Engineer: The target is excinuclease ABC subunit C from Flavobacteriales, possibly a single domain: MCYCYILYSKSLNKYYIGHSCENLQERLRRHLSAHNGFTSKVKDWIIVYTEKFCSKAQAYKREREIKAWKSKLKIQKLISEKNRIEHPDL

The starting nanobody, numbered sequentially along its chain, is: QVQLQESGGGLVQAGGSLRLSCAASGRTFRIISMGWFRQAPGTEREFVAAIFAPLGLPYYADSVKGRFTISIDKAKNTVYLQMNSLKPEDTAVYYCAAYAQYLDGSLEFYWGQGTQVTVSS

Predicted structure:
């Protein structure tokens, strides 16, 4: 089981997009404890999006697709539309 | 316009336990992620633990894994941090954080005011 995931940093006001086929909790723990790489620059990263895939290739393709947008607005729209928990608005 | 209210901080001896709570209030939001960060004097605010609400997925910093447990009551929009086996280096102001979505689709990140945790030897 593989994921494409998005992290958000308030201090940088930036998103990080990655993929993982390992335990997602362990992957995130390493990001938050790392002393090198993009996510090591600040310590306020949180997960804001996940998308599940059957293979690494599919998860990696999705990661590249989202990165290619180079658009915070498109990332925000993705987060708001795809991760939405539906509530009855009757 | 989410408001975060922390509680449960205090003074405790090393080896002891505390439970922090953070309630999110407001009418037109849902929580995507909630968690806890901490800041000791002279240091940067650092990640402690968080939960990704859609999956109920908790994750932890190396320094607290195995000692702290985060949980969420989605009905109350409240996150809890059970802190066991506390050490003097856990002394810090603990801040609740939330990433929330409003009905209009906008996304906002919020900090709480902080609650002091002091662990004496």
């Amino acid at each position: 089981m593989c994921y494409c995931y998005i992290l958000y940093s308030k201090s940088l006001n930036k998103y990080y997009i990655g993929h993982s086929c390992e335990n997602l909790q362990e992957r995130l723990r390493r990001h938050l404890s790392a002393h090198n790489g993009f996510t090591s620059k600040v310590k306020d990263w949180i997960i804001v999006y996940t998308e599940k895939f059957c293979s690494k290739a599919q998860a990696y393709k999705r990661e590249r697709e989202i990165k290619a947008w180079k658009s915070k607005l498109k990332i925000q729209k993705l987060i708001s539309e795809k991760n939405r928990i539906e509530h009855p608005d009757l | 316009q989410v408001q975060l209210q922390e509680s449960g901080g205090g003074l405790v001896q090393a080896g002891g336990s505390l439970r922090l709570s953070c309630a999110a209030s407001g009418r037109t939001f849902r929580i995507i992620s909630m968690g806890w960060f901490r800041q000791a004097p002279g240091t940067e605010r650092e990640f402690v633990a968080a939960i990704f609400a859609p999956l109920g997925l908790p994750y932890y910093a190396d320094s607290v894994k195995g000692r702290f447990t985060i949980s969420i009551d989605k009905a109350k929009n409240t996150v809890y941090l059970q802190m066991n086996s506390l050490k003097p280096e856990d002394t810090a102001v603990y801040y609740c954080a939330a990433y929330a979505q409003y009905l209009d689709g906008s996304l906002e990140f919020y900090w709480g005011q902080g609650t002091q945790v002091t662990v004496s030897s």

Analyst: All structures and binding outcomes here are computed, not measured.

Engineer: What does Y99F in the binder's CDR3 do?

Analyst: Predicted binding is stronger, making this variant the incumbent, the design we build on. The ring still lies against target Tyr8, Ile46 and Val48 but gives up its hydrogen bond to Tyr15. This largely hydrophobic patch apparently does not need the hydroxyl.

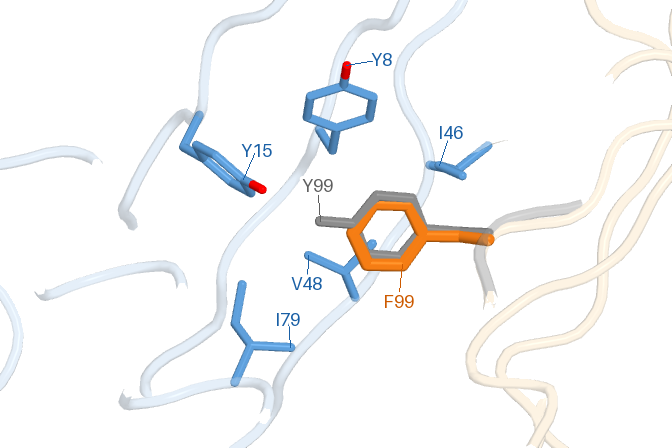
Y99F near target Tyr8, Tyr15, Ile46 and Val48, with the old side chain gray, the new one orange and target residues blue. Dashes in these pictures mark polar contacts in a single prediction; the text counts only contacts that most of the models share.

Engineer: And L107F with F109E, also in CDR3?

Analyst: That is a far poorer predicted binder. Phe107 keeps target Ile79 and trades Gln76 for Tyr8 and Val48. Glu109 keeps target Lys10 but loses Tyr8 and Ile46. Putting a charge on that nonpolar surface is probably costly, though neither substitution is isolated.

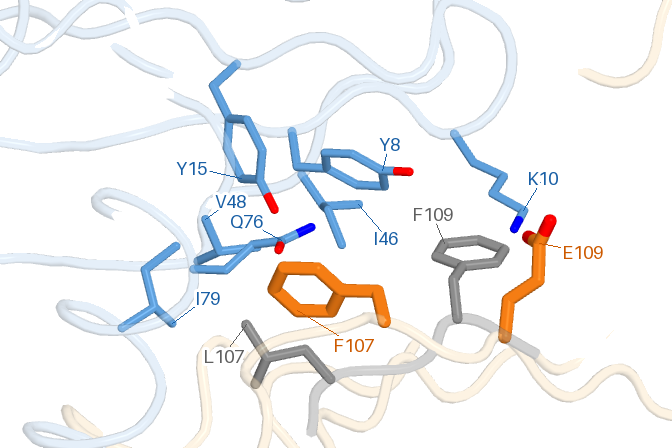
L107F and F109E near target Tyr8, Lys10, Ile46 and Ile79.

Engineer: What about L57H in CDR2?

Analyst: Predicted binding is weaker. Leucine rests against Leu24 and Gln25 on a target helix, whereas the more polar histidine only grazes Gln25, suggesting a loss of useful hydrophobic contact.

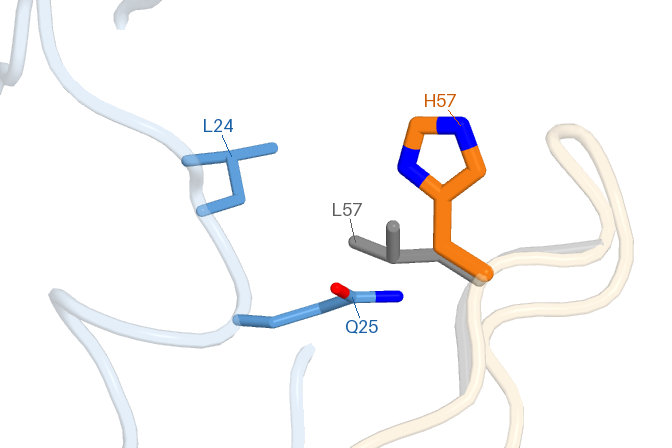
L57H beside target Leu24 and Gln25.

Engineer: How does S33W in CDR1 fare with F99L?

Analyst: Predicted binding is far weaker. In the incumbent, binder Ser33 hydrogen-bonds to the target's Ile47 backbone, and Phe99 covers target Tyr8, Ile46 and Val48. The variant cannot be placed reliably, so its contacts are unknown. Tryptophan may crowd the strand, or leucine may replace the ring poorly.

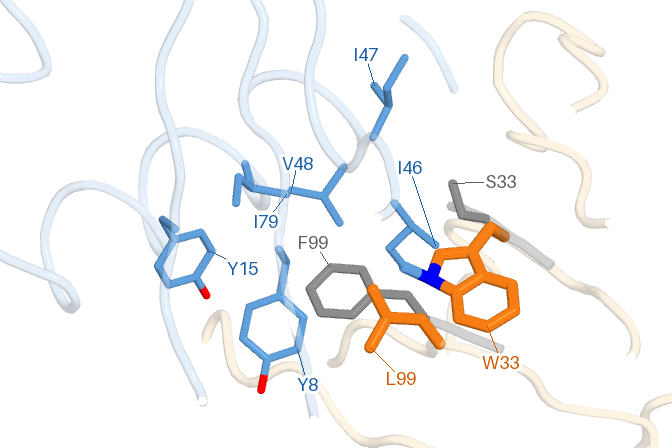
S33W and F99L with target Tyr8, Ile46, Ile47 and Val48.

Engineer: And R30K in CDR1 with L103R in CDR3?

Analyst: Predicted binding is about the same, so the incumbent stays. Both original residues touch target Ile85. Lys30 instead meets target His87 and Leu90, with a hydrogen bond to His87 and a salt bridge to Asp89, while Arg103 finds no lasting partner. Gains and losses may cancel.

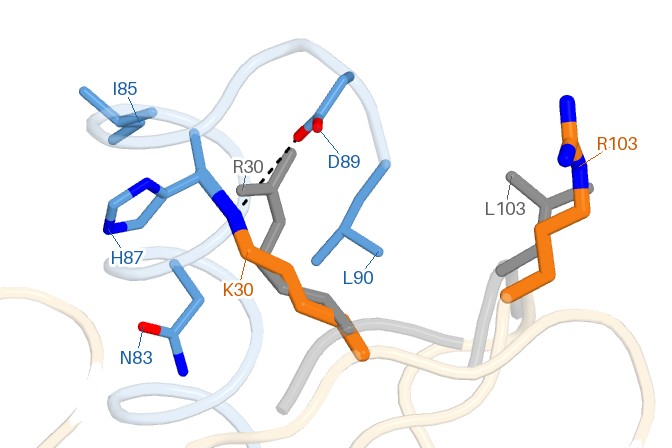
R30K and L103R near target Ile85, His87, Asp89 and Leu90.

Engineer: What happens with F52Y and P58L in CDR2?

Analyst: This is a better predicted binder and becomes the incumbent. Tyr52 keeps the ring's contacts along the target strand from Ile47 to Thr50 and adds hydrogen bonds to Thr50's backbone and side chain. Leu58 preserves a backbone hydrogen bond to target Gln25. Elsewhere, binder Glu46 gains target Lys43, and binder Leu55 gains target Tyr3. The hydroxyl plausibly anchors the ring, but the pair's effects cannot be separated here.

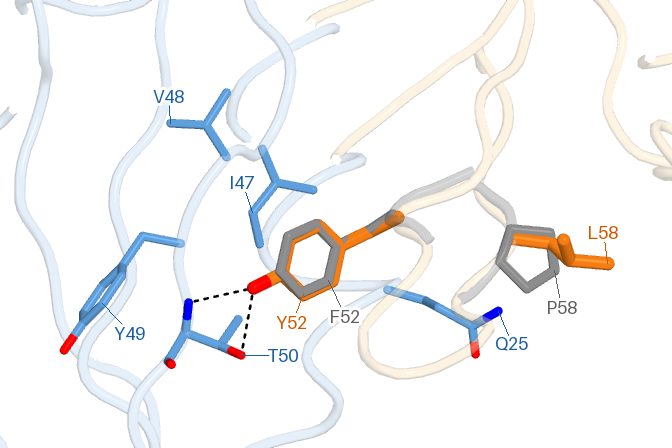
F52Y and P58L with target Gln25 and Ile47 through Thr50.

Engineer: What does L58G do from there?

Analyst: Predicted binding hardly changes, and Leu58 stays. The bond to target Gln25 survives, as it needs only the binder's backbone, although the contacts with target Lys43 and Tyr3 just gained disappear. Leucine's side chain seems dispensable, which points toward Tyr52 for the preceding gain.

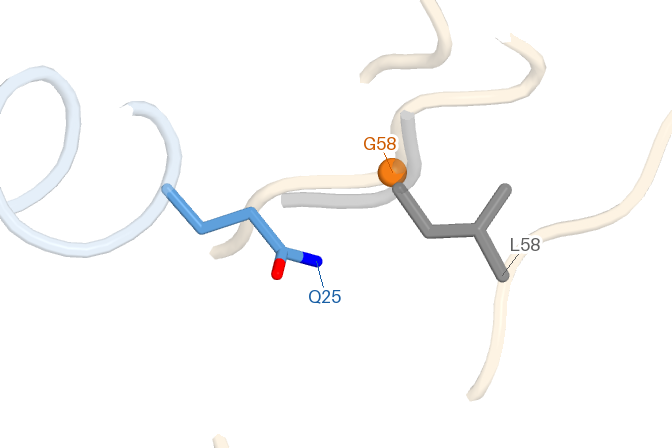
L58G beside target Gln25.

Engineer: How about I32L in CDR1 with F109M?

Analyst: The pair makes a poorer predicted binder. Binder Leu32 keeps target Asn83 but loses Val48. Met109 still reaches target Tyr8, Lys10 and Ile46. Isoleucine's branching or phenylalanine's rigid ring may fit more closely, and either substitution could be responsible.

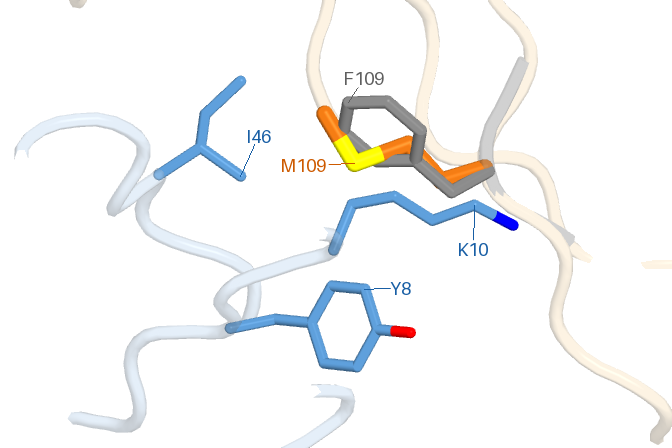
F109M near target Tyr8, Lys10 and Ile46.

Engineer: And G105S in CDR3?

Analyst: Predicted binding is essentially unchanged, so glycine remains. Either residue only brushes target Ser80, and the added hydroxyl appears to find little to do.

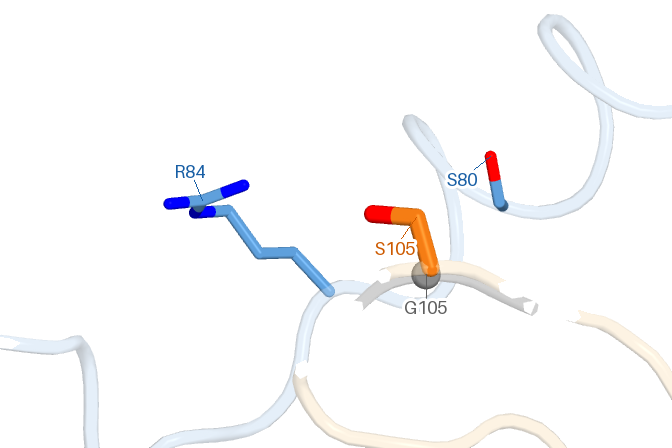
G105S near target Ser80 and Arg84.

Engineer: What comes of R30Y with L103N?

Analyst: It is a comparable predicted binder and is not kept. Both positions leave target Ile85. Tyr30 lies against target Asn83, His87 and Leu90, and Asn103 makes a backbone hydrogen bond to target Arg84. Binder Gln101 switches from packing to hydrogen bonding with target Asn83. The target's tail seems to accept several arrangements.

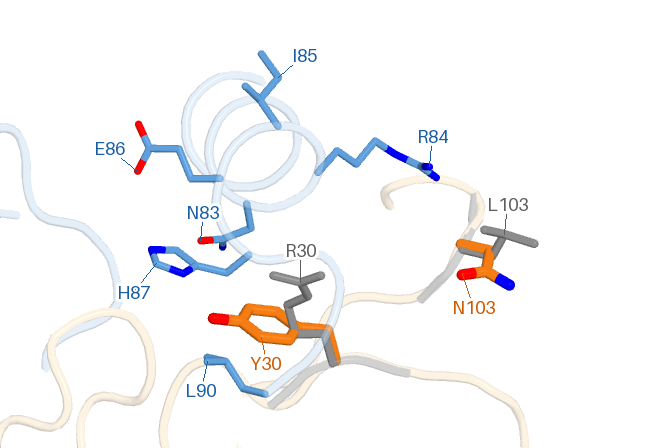
R30Y and L103N near target Asn83, Arg84, Ile85, His87 and Leu90.

Engineer: What about T28I in CDR1?

Analyst: Predicted binding stays level, and threonine stays too. Neither side chain engages the target consistently. Binder Phe29 picks up target Leu90 while binder Gln101 loses target Asn83, perhaps an even exchange.

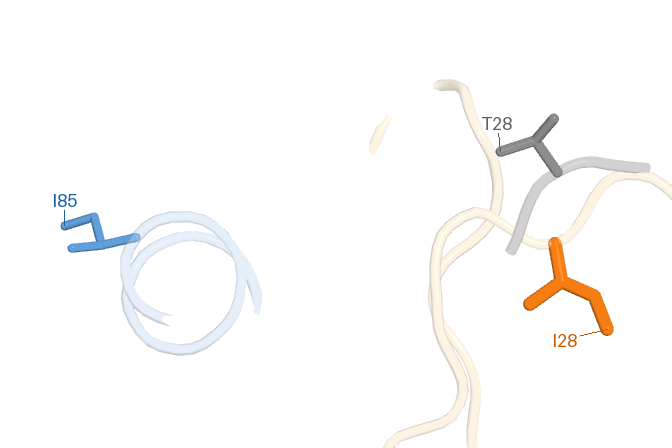
T28I with target Ile85.

Engineer: And A50S with Y59F in CDR2?

Analyst: Predicted binding is similar, so neither is adopted. Ser50 reaches target Ile46, where alanine has no stable contact. Without a hydroxyl, Phe59 loses the bond to the target's Ile47 backbone. It still touches target Leu28 and Ile47 and trades Leu32 for Leu24 and Gln25, which binder Leu57 relinquishes. The packing looks mostly redistributed.

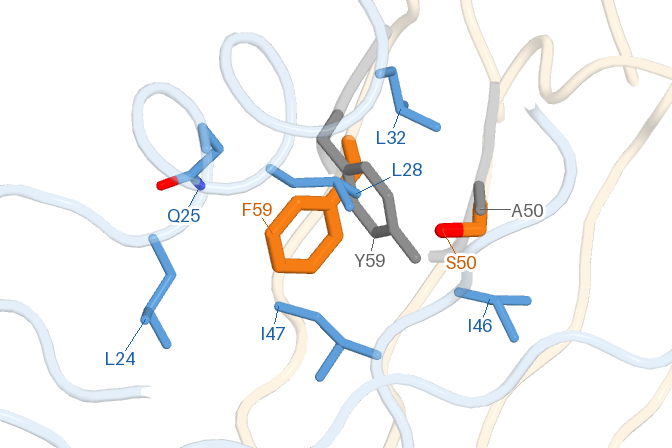
A50S and Y59F near target Leu24, Leu28, Ile46 and Ile47.

Engineer: How do I32T and L57F fare together?

Analyst: Predicted binding is weaker. Thr32 holds target Val48 but loses Asn83. Phe57 adds target Ile47 to Leu24 and Gln25, while binder Tyr59 shifts from target Leu32 to Gln25. Threonine may be too polar or the larger ring may disturb its neighbor; the contacts do not settle it.

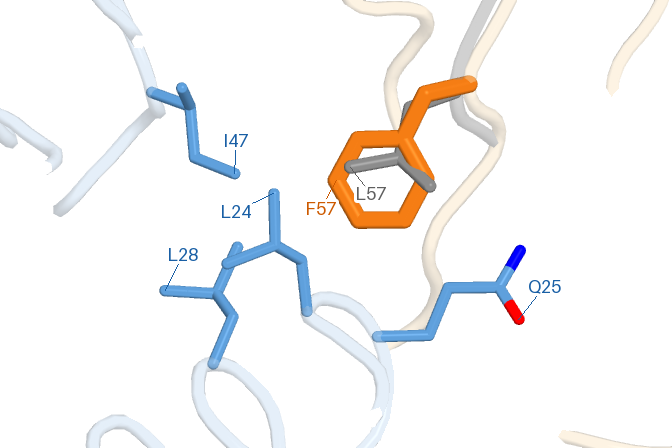
L57F near target Leu24, Gln25 and Ile47.

Engineer: What does Q101R in CDR3 do?

Analyst: It gives a better predicted binder, the new incumbent. Glutamine touches target Ser80 and Asn83 and hydrogen-bonds to the Ser80 and Arg84 backbones. Arginine loses the Arg84 bond but adds one to Ser80's side chain and extends along target Arg84 and Ile85. Its reach and hydrogen-bond donors apparently outweigh the nearby like charge of Arg84.

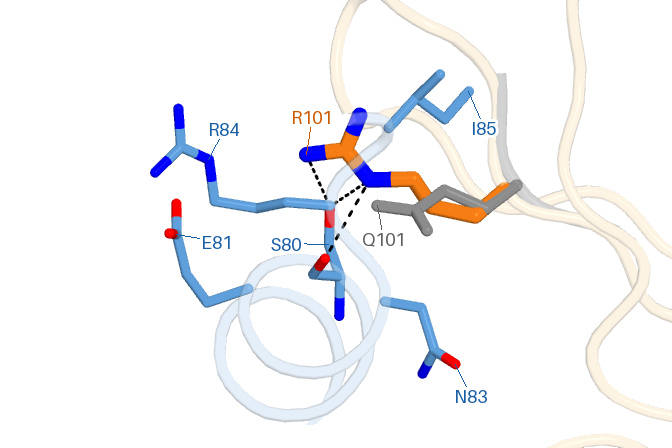
Q101R near target Ser80, Asn83, Arg84 and Ile85.

Engineer: And L103R by itself?

Analyst: Predicted binding barely moves, so leucine remains. Its contact with target Ile85 gives way to glancing touches on Ile85, Pro88 and Asp89, suggesting that this position contributes little.

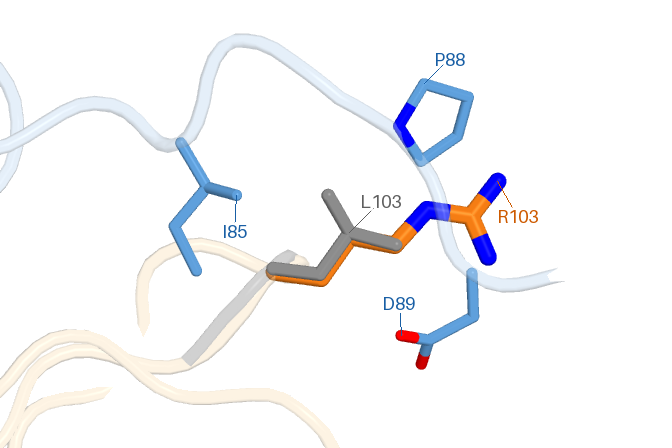
L103R near target Ile85, Pro88 and Asp89.

Engineer: What about combining R30K and L58G?

Analyst: The result is an equivalent predicted binder, and the incumbent stands. Lysine, also long and positive, reproduces arginine's contacts with target Asn83, Ile85 and the Arg84 backbone. Gly58 keeps the bond to target Gln25. Framework contacts from binder Glu46 and Phe47 to target Lys43, and from Phe47 to target Ile46, vanish without evident cost.

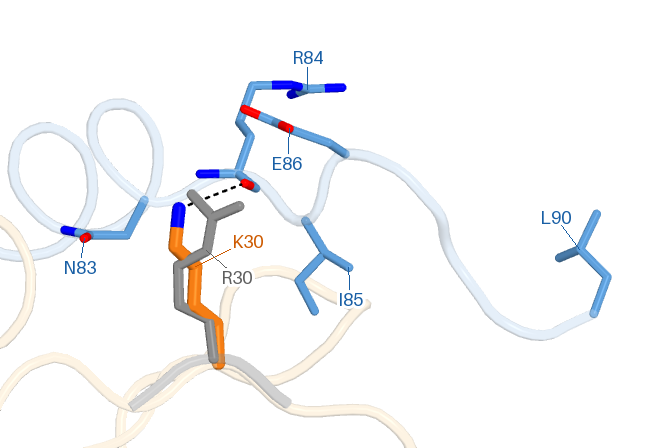
R30K near target Asn83, Arg84 and Ile85.

Engineer: How does Y59I fare?

Analyst: Predicted binding is much the same, and tyrosine is retained. Isoleucine keeps target Leu28 and gains Arg29, but loses Leu32 and Ile47, including the hydrogen bond. New contacts elsewhere, such as a salt bridge from binder Lys65 to target Glu26, may compensate.

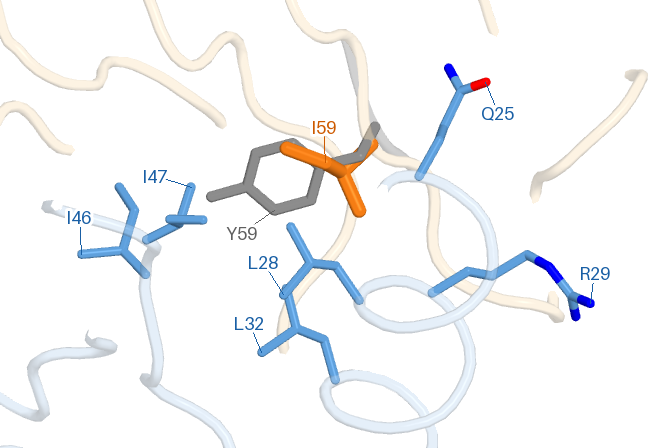
Y59I near target Leu28, Arg29, Leu32 and Ile47.

Engineer: And F99Y?

Analyst: Predicted binding is about equal, so Phe99 stays. Both rings meet target Tyr8 and Val48, and tyrosine restores the bond to target Tyr15. Again the hydroxyl brings no gain, but the contacts do not explain why phenylalanine's earlier advantage disappears.

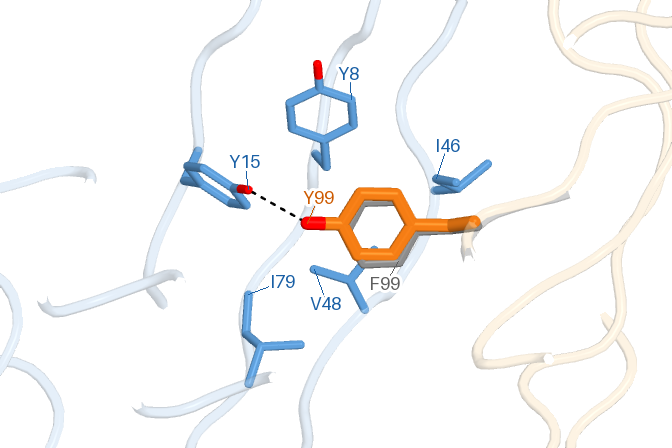
F99Y near target Tyr8, Tyr15 and Val48.

Engineer: Which design comes out best?

Analyst: The one carrying F52Y, P58L, Y99F and Q101R, a far better predicted binder than the start: QVQLQESGGGLVQAGGSLRLSCAASGRTFRIISMGWFRQAPGTEREFVAAIYAPLGLLYYADSVKGRFTISIDKAKNTVYLQMNSLKPEDTAVYYCAAFARYLDGSLEFYWGQGTQVTVSS

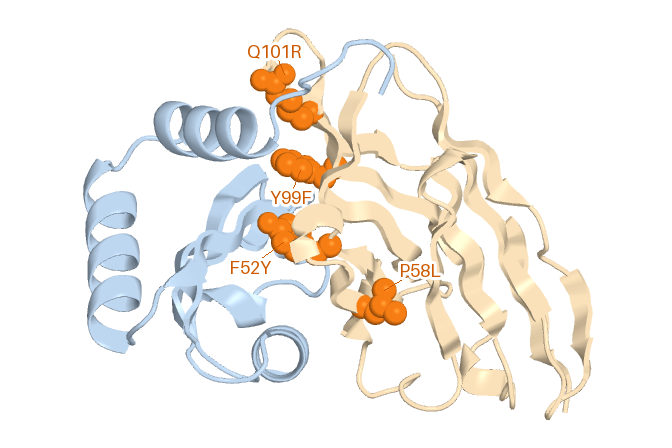
The final complex, with the target pale blue, the binder pale orange and side chains that differ from the start as orange spheres.

Engineer: What does this target want from a binder?

Analyst: The predictions favor hydrophobic cover over target Tyr8, Ile46 and Val48, supplied by aromatic rings at binder positions 99 and 109 and isoleucine at 32. Around that patch, they favor binder Tyr52 hydrogen-bonding to target Thr50, a small Ser33 at the target's Ile47 backbone, Leu57 against target Leu24 and Gln25, and Arg101 reaching target Ser80 and Ile85.

Binder positions 28, 30, 58, 59, 103 and 105 tolerate the alternatives tried, and extra contacts with the target's last few residues bring no predicted gain. The predictions argue against histidine at 57 and against the pairs I32L with F109M and I32T with L57F. They most strongly disfavor bulk at 33 combined with loss of the ring at 99, and a charge at 109 combined with a ring at 107, though no member of these pairs is judged alone.